Student: The target is an N-acetyltransferase domain-containing protein from Bacillota, with this sequence: MIDYIKTIEDLSLNAWPSHQMQIYDGWILRFSYFYTHRTNCVEQIGPSSLPFEEKIRYCEEIYRYWNTPCIFKITPLLPTAFDLMLEELGYEIEHVTEVKSMNLCQFVSKPIKVDVQISTKITPEWLETLFALKHTTNSTHRLIVPTMYAAIPKKTLAASILVDGKIRAIGLGILDRDHIGLYAINVDAKFRCHHLGRAVCQEILKAGIQEGAKKAYLQVVPDNLAAKNLYRSLGFQDTYTHWFRSKSLY

The starting minibinder has this sequence: MAKNLTEKEKKRAERLAKRLLEEDPLYQELPKEERKEYIKKLGKKAGPNQIKVFEYAEELVEELEKQ

A model of the two together, with the target as the first chain:
């Protein structure tokens, strides 16, 4: 279990790179102008030799310099004591996230009536759809996000579904080692009852299998029951949970 | 050291002991004979101000594991 969690965490770091990073005694401190928690947090990537109290203070100085909250990603790879220490230092839990995975031999596919376009390139139209569906209005984020997608160092499978000439659903598959990761699954609210989310996911997974993927993984918030039901019906199973411990530095 | 814990520190040790037993796969995957040393090393990694809390948590874990 711990070894597989380490594998998924490694894949996740590759799948969503940050603009800047620092390595500090087995931790990586990431920064991307606070778009999003995942790329603006501290993660454990190796063993530590320094006391956690000292390391936390060091991280707080770095994120104060970056003028963002100090955030630690908490996974089962970290001792429970570390999460408790952060709690007692005033760090609040944010963005609890469930990680699900599947052996692709267990993938459950249904016939698709909807055409899904798969591209190895993430187009400006795909990105504009992402911004529209996520309601991204921050001008800095709209400027930097395309560069973050361009910096992904692994093969991408960008899915889109057009309805009436307009993209109404998107998704992203990221191939790394023998895994395909599902990211950025977004469906226009007006079209949710048309099975577009399943169609996007199925075609990404099928394309991943053709590229040699043996396993799949994804991340989902606990209260997105529709997405969780879809993923279970595709063959995904619970693997672990992570969250962020966040503290405003002023 | 353990004798001089504040009530807040005693509650921290109690919470730590329960989390180790119930929620820490790093602890739970260890052979029983390695668990005491794991807690001790973890206290040293946490920092010098944490050592007495971890020592008490280790005592609490031993009591709970006997049950």
């Amino acid at each position: 279990m711990i070894d597989y969690i380490k594998t998924i965490e490694d894949l996740s770091l590759n799948a969503w790179p940050s603009h800047q990073m620092q390595i500090y005694d087995g931790w990586i401190l990431r920064f991307s102008y606070f778009y999003t928690h995942r790329t603006n947090c501290v993660e454990q990537i190796g063993p530590s030799s320094l006391p956690f109290e000292e390391k936390i203070r060091y991280c707080e100085e770095i994120y104060r310099y970056w003028n963002t909250p100090c955030i630690f990603k908490i996974t089962p790879l970290l001792p429970t004591a570390f999460d408790l220490m952060l709690e007692e230092l005033g760090y609040e839990i944010e963005h609890v996230t469930e990680v699900k995975s599947m052996n692709l031999c267990q993938f459950v596919s249904k016939p698709i009536k909807v055409d899904v376009q798969i591209s190895t390139k993430i187009t400006p139209e795909w990105l504009e759809t992402l911004f529209a569906l996520k309601h991204t209005t921050n001008s800095t984020h709209r400027l930097i996000v395309p560069t973050m997608y361009a910096a992904i160092p692994k093969k991408t499978l960008a899915a889109s579904i057009l309805v009436d000439g307009k993209i109404r659903a998107i998704g992203l598959g990221i191939l790394d080692r023998d895994h395909i990761g599902l990211y950025a699954i977004n469906v226009d609210a007006k079209f949710r009852c048309h099975h577009l989310g399943r169609a996007v996911c199925q075609e990404i997974l099928k394309a991943g299998i053709q590229e040699g993927a043996k396993k799949a993984y994804l991340q989902v918030v606990p209260d997105n029951l529709a997405a969780k039901n879809l993923y279970r019906s595709l063959g995904f199973q619970d693997t672990y949970t992570h969250w962020f411990r966040s503290k405003s530095l002023y | 050291m353990a004798k001089n814990l504040t009530e807040k520190e005693k509650k921290r040790a109690e919470r730590l002991a329960k989390r180790l037993l119930e929620e820490d796969p790093l602890y739970q995957e260890l052979p029983k004979e390695e668990r005491k040393e794991y807690i001790k090393k973890l206290g040293k990694k946490a920092g010098p101000n944490q050592i007495k809390v971890f020592e008490y948590a280790e005592e609490l874990v031993e009591e709970l594991e006997k049950q």

Tutor: All structures, and the binding effects judged from them, are computed rather than measured.

Student: The first candidate makes the substitution R15F in the binder's first helix. What happens?

Tutor: Predicted binding is reduced. The binder's R15 lies against target L84 and forms salt bridges with target E87 and E88, whereas the F15 candidate cannot be placed reliably on the target. Phenylalanine could suit a leucine neighbour, but it has no charge to offer the glutamates, which probably explains the loss. The starting sequence remains the working design.

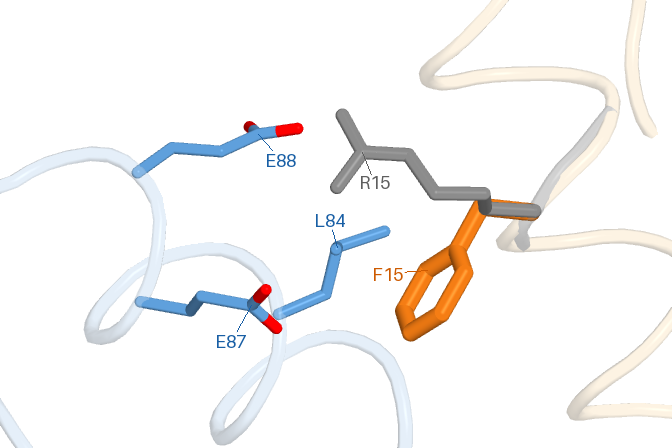
R15F is laid onto the earlier pose beside target L84, E87 and E88, with the old side chain gray, the new one orange and target residues blue. Only one of the repeated predictions is pictured each time, with dashes for its possible hydrogen bonds; the text counts only contacts that most of the models share.

Student: What about K45Q, in the third helix?

Tutor: That is a predicted gain, and Q45 enters the working design. Both residues rest against target F52 and share a backbone-to-backbone hydrogen bond with it, while elsewhere binder L42 loses its contact with target A81. A neutral amide may suit this spot better than a positive charge, though these contacts do not show why.

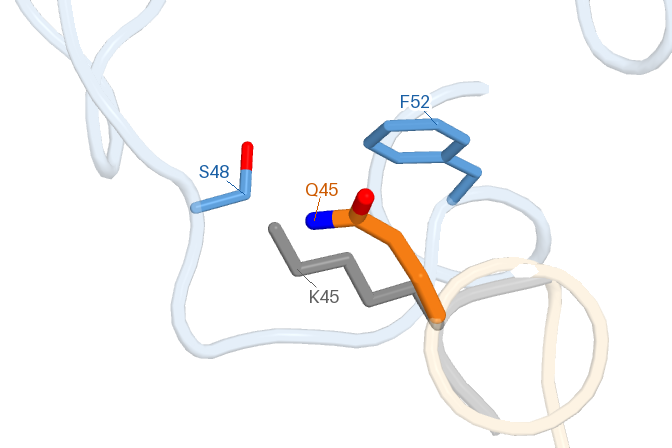
K45Q is shown with target S48 and F52.

Student: How does D24K/Q50I fare?

Tutor: Predicted affinity falls sharply, so neither substitution is kept. In the working design, the loop residue D24 sits against target T80, and Q50 in the fourth helix hydrogen-bonds to target E53. The candidate has no dependable bound position. Lysine reverses a charge and isoleucine cannot make the side-chain hydrogen bond, so either or both could be responsible.

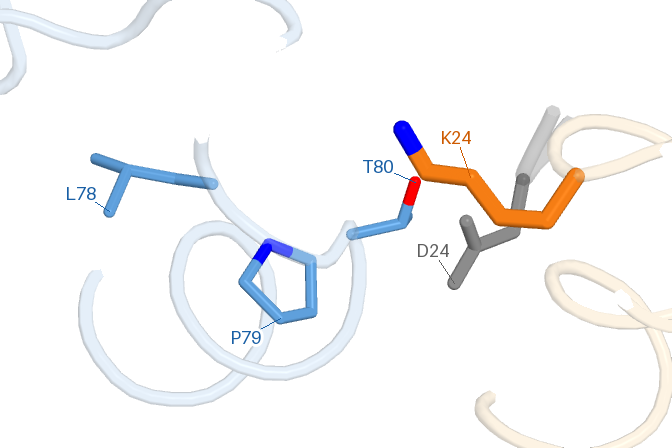
D24K is overlaid on the earlier pose near target L78, P79 and T80.

Student: And R19M/G47S?

Tutor: The pair is predicted to weaken binding and is dropped. Binder R19, in the first helix, touches target T80 and forms salt bridges with target D83 and E87, despite the target's positive R245 nearby. Binder G47, in a loop, only grazes target P51 and E53. Methionine gives up the charge and serine may restrict the loop, but the candidate's placement is uncertain and the effects cannot be separated.

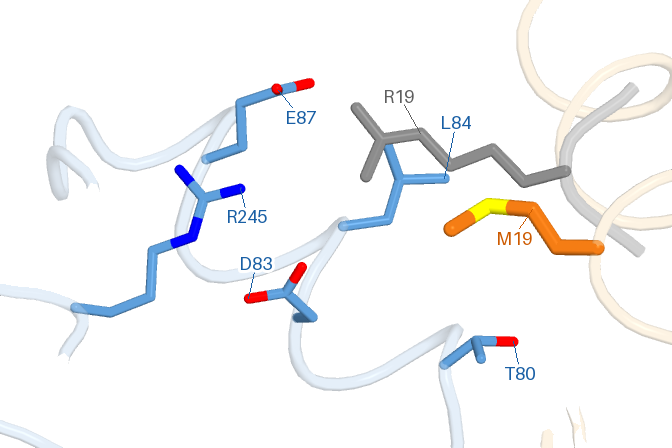
R19M appears among target T80, D83, L84, E87 and R245.

Student: What does E23D do at the end of the first helix?

Tutor: Predicted binding is essentially unchanged, and the working design keeps E23. Its backbone hydrogen-bonds to target T80, which D23 only brushes. Shortening the side chain while keeping its charge seems tolerated, even without that bond.

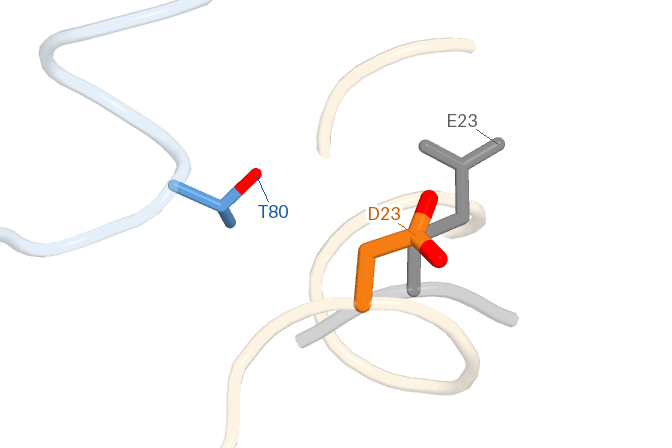
E23D is shown next to target T80.

Student: What comes of A46G, in the third helix?

Tutor: A predicted loss, so alanine stays. Binder A46 makes backbone hydrogen bonds with target F52 and E53 and nestles against target M85. With glycine, the model finds no convincing arrangement. Glycine could in principle make the same backbone bonds, so the likely costs are the missing methyl group and a more flexible helix end.

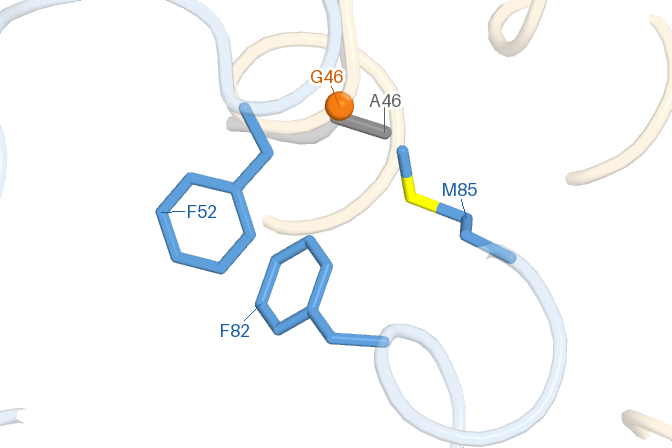
A46G is drawn with target F52, F82 and M85.

Student: Next is L20I/L21P, in the first helix. How does it compare?

Tutor: Predicted affinity rises, and both substitutions join the working design. Neither leucine has a lasting contact with the target. Nor does P21, and I20 just reaches target A81. Binder R19 loses its contact with target T80 and its salt bridge with target D83, but also escapes the like charge of target R245. Proline often disrupts a helix, so local reshaping is possible, but neither substitution can be credited alone.

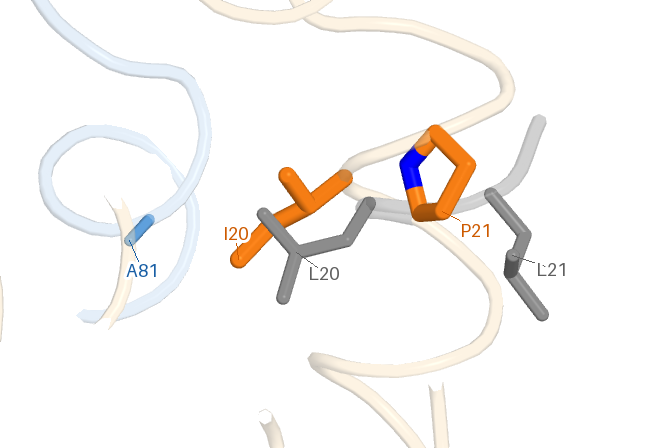
L20I and L21P are shown with target A81.

Student: What happens with R12E/E23D?

Tutor: Predicted affinity holds about level, and the pair is not adopted. Binder R12, in the first helix, lies against target E88 and forms a salt bridge with it, while E12 makes no consistent contact. Binder position 23 keeps its backbone hydrogen bond to target T80. This suggests that the R12 salt bridge is dispensable, unless D23 offsets its loss.

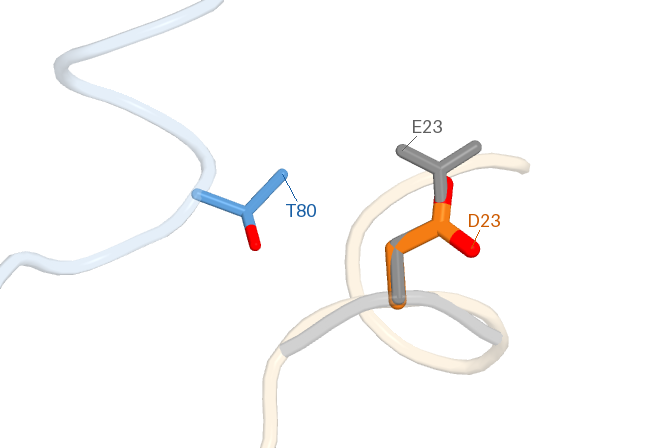
The E23D substitution of this pair appears beside target T80.

Student: And E23D/R35Q?

Tutor: Predicted binding is improved, making this the working design. D23 retains the backbone hydrogen bond to target T80, and position 35, in the binder's third helix, does not engage the target before or after. Binder L26 gains a contact with target L78, while binder R15, A46 and P48 lose theirs with target E88, M85 and P51, respectively. These shifts do not readily explain the gain. The earlier neutral results with E23D hint at R35Q, but it is not tested alone.

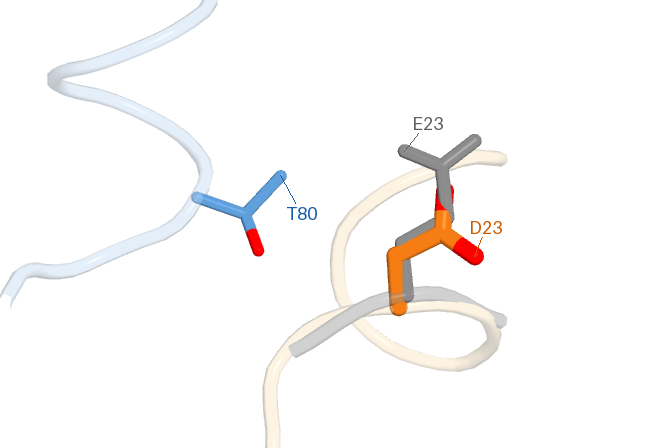
E23D, from the E23D/R35Q candidate, is drawn with target T80.

Student: What about P25L/Q28K, in the second helix?

Tutor: This candidate is predicted to strengthen binding, and both substitutions carry forward. Binder P25 only skims target I2 and P76, whereas L25 settles against both and against target M1. Neither Q28 nor K28 holds a target contact. Binder D23 loses its backbone bond to target T80, and binder D24 and L26 lose contact with target P79 and L78, respectively. Leucine covering a hydrophobic patch is a plausible explanation, although K28 may contribute.

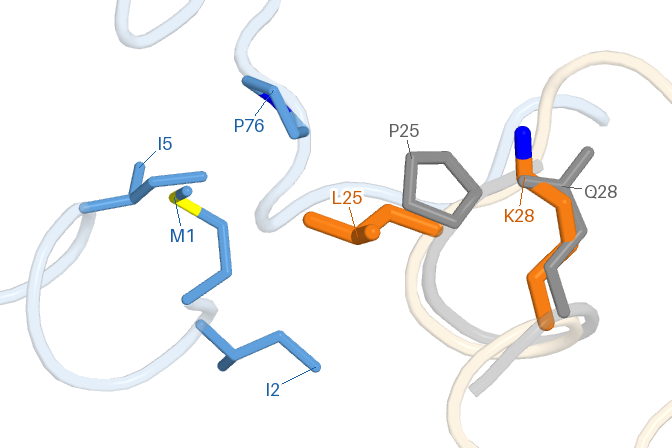
P25L and Q28K are shown with target M1, I2, I5 and P76.

Student: How does L25P/Q45K turn out?

Tutor: It brings a large predicted loss, and the working design stands. Binder P25 gives up target M1 and again only skims target I2 and P76. By now, binder Q45 also hydrogen-bonds to the backbone of target L50. K45 lacks both that bond and the packing against target F52, keeping just the backbone bond to F52. Each reversion thins the interface, so both may matter.

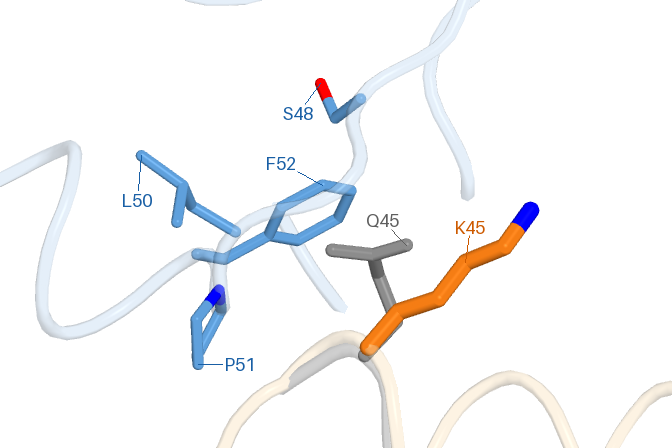
Q45K appears with target S48, L50, P51 and F52.

Student: What is the effect of P21L/D23E?

Tutor: Predicted affinity is lower, so P21 and D23 stay. Binder position 21 remains without a stable contact, and position 23 still only brushes target T80. Elsewhere, binder L16 gains target L84 and binder R19 gains salt bridges with target D83 and E87, but the backbone of binder D24 loses its hydrogen bond to T80. Perhaps the seating of that loop matters more than extra salt bridges.

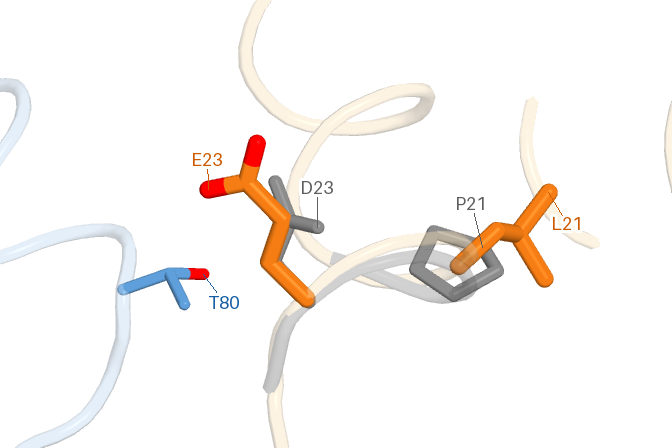
D23E and P21L are drawn with target T80.

Student: And R15H/L16I, in the first helix?

Tutor: Predicted binding is reduced, and the candidate is set aside. Binder R15 forms a salt bridge with target E87, while the shorter, mostly neutral H15 leans on target L84 instead. Binder L16 fits against target A81, but I16 only grazes L84. Binder R12 also loses its salt bridge with target E88, though binder A46 regains target M85. Lost charge pairing or a poorer fit of isoleucine could each play a part.

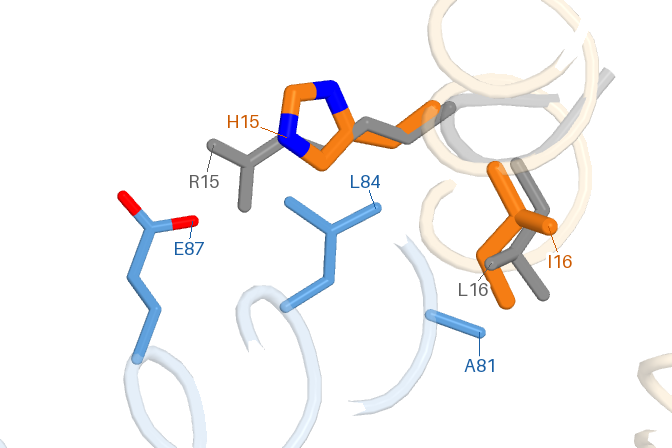
R15H and L16I are shown beside target A81, L84 and E87.

Student: What does D24N/Q45K give?

Tutor: Predicted affinity is much lower, and neither is retained. Binder D24 sits against target T80, hydrogen-bonding to it through both backbone and side chain, while binder Q45 holds target L50 and F52. The candidate has no trustworthy docking position. Asparagine keeps aspartate's size but is a weaker hydrogen-bond acceptor; its effect cannot be separated from that of Q45K.

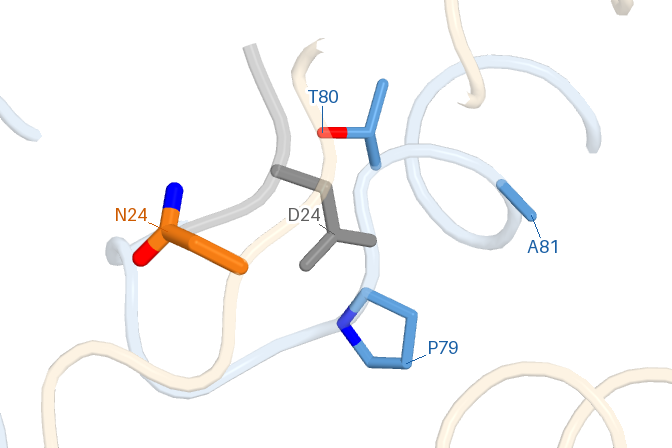
D24N is superimposed on the earlier pose near target P79, T80 and A81.

Student: What about F54D, in the fourth helix?

Tutor: It is predicted to weaken binding greatly, so F54 stays. The binder's aromatic ring rests on target A81, and with aspartate the complex is no longer modelled with confidence. A small charged group is a poor partner for alanine's methyl, and removing the ring may also disturb the binder's own core.

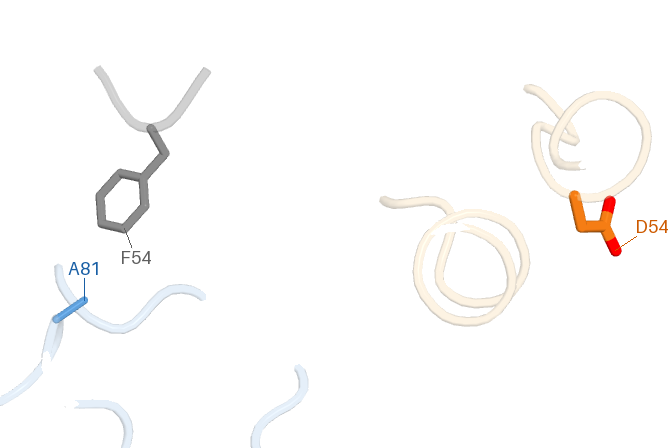
F54D is laid onto the earlier pose beside target A81.

Student: How does Q45K behave by itself?

Tutor: Predicted affinity falls steeply, and the working design keeps Q45. Glutamine hydrogen-bonds to the backbone of target L50 and lies against target F52, whereas the lysine candidate finds no reliable placement. This substitution alone could therefore account for the large losses of both pairs containing it. Together with the earlier gain from K45Q, it suggests that this target loop prefers a neutral amide.

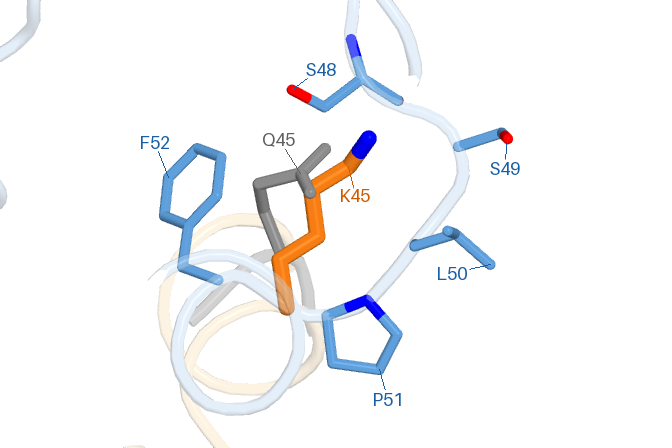
Q45K is shown along target S48, S49, L50, P51 and F52.

Student: And D23M?

Tutor: That is a predicted loss, so D23 is retained. Either residue makes only glancing contact with target T80, which leaves the result unexplained by the interface.

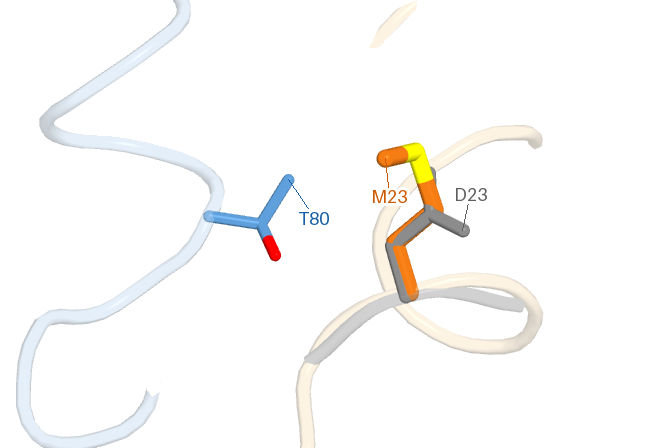
D23M is drawn next to target T80.

Student: What happens with R15E/L42P?

Tutor: Predicted binding is greatly reduced, and the pair is discarded. Binder R15 pairs with target E87, and binder L42 lies against target P79; the candidate cannot be positioned with any certainty. Glutamate would face a like charge, and proline could distort the third helix while removing leucine's packing. Their shares of the loss are unknown.

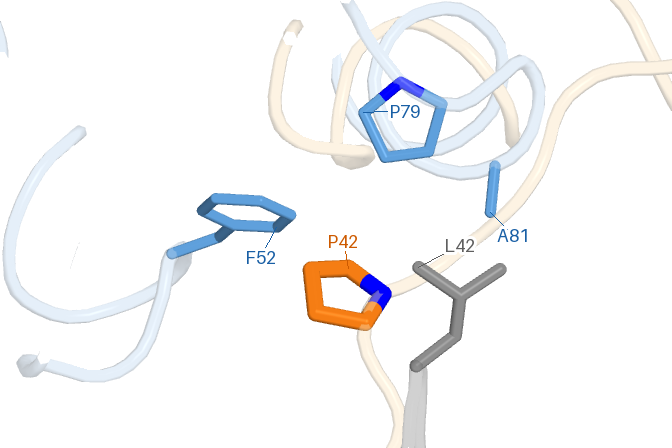
L42P is overlaid on the earlier pose with target F52, P79 and A81.

Student: Which design is best overall?

Tutor: The working design carrying L20I/L21P/E23D/P25L/Q28K/R35Q/K45Q. Its predicted affinity is far higher than at the start, and its interface is modelled confidently. Its sequence is: MAKNLTEKEKKRAERLAKRIPEDDLLYKELPKEEQKEYIKKLGKQAGPNQIKVFEYAEELVEELEKQ

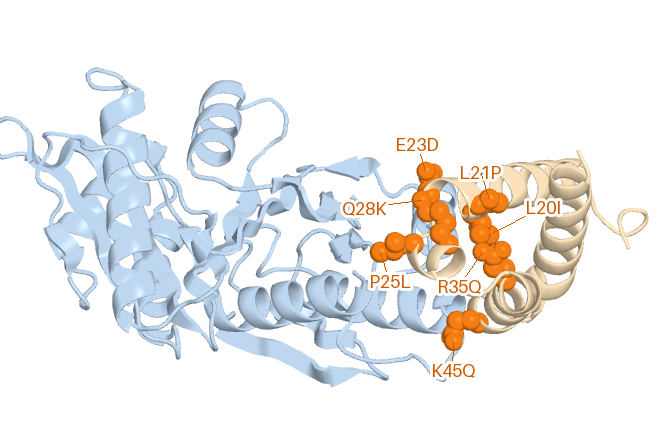
The whole final complex has the target in pale blue and the binder in pale orange, with side chains that differ from the start as orange spheres.

Student: So what does this target want from a binder?

Tutor: The predictions favor glutamine at binder position 45, against target L50 and F52, alanine at 46, with its backbone bonded to target E53, and a large nonpolar residue such as F54 over target A81. Single substitutions support these three, as well as arginine at binder position 15 near target E87 and an acidic residue at binder position 23.

Evidence elsewhere comes from paired substitutions and modelled contacts. It favors hydrophobic binder residues on the target's nonpolar patches: L25 on target M1, I2 and P76, L26 and L42 on target P79, and L16 on target A81. It also favors polar partners, with binder D24 hydrogen-bonding to target T80 and binder Q50 to target E53. The salt bridges of binder R12 and R19 appear less decisive.

In the binder, the predictions argue against lysine at 45, glycine at 46, aspartate at 54, methionine at 23 and losing the positive charge at 15. Proline appears to depend on location: it accompanies a predicted gain at 21, but large predicted losses at 25 and 42, where leucine meets the target directly, though always alongside another substitution.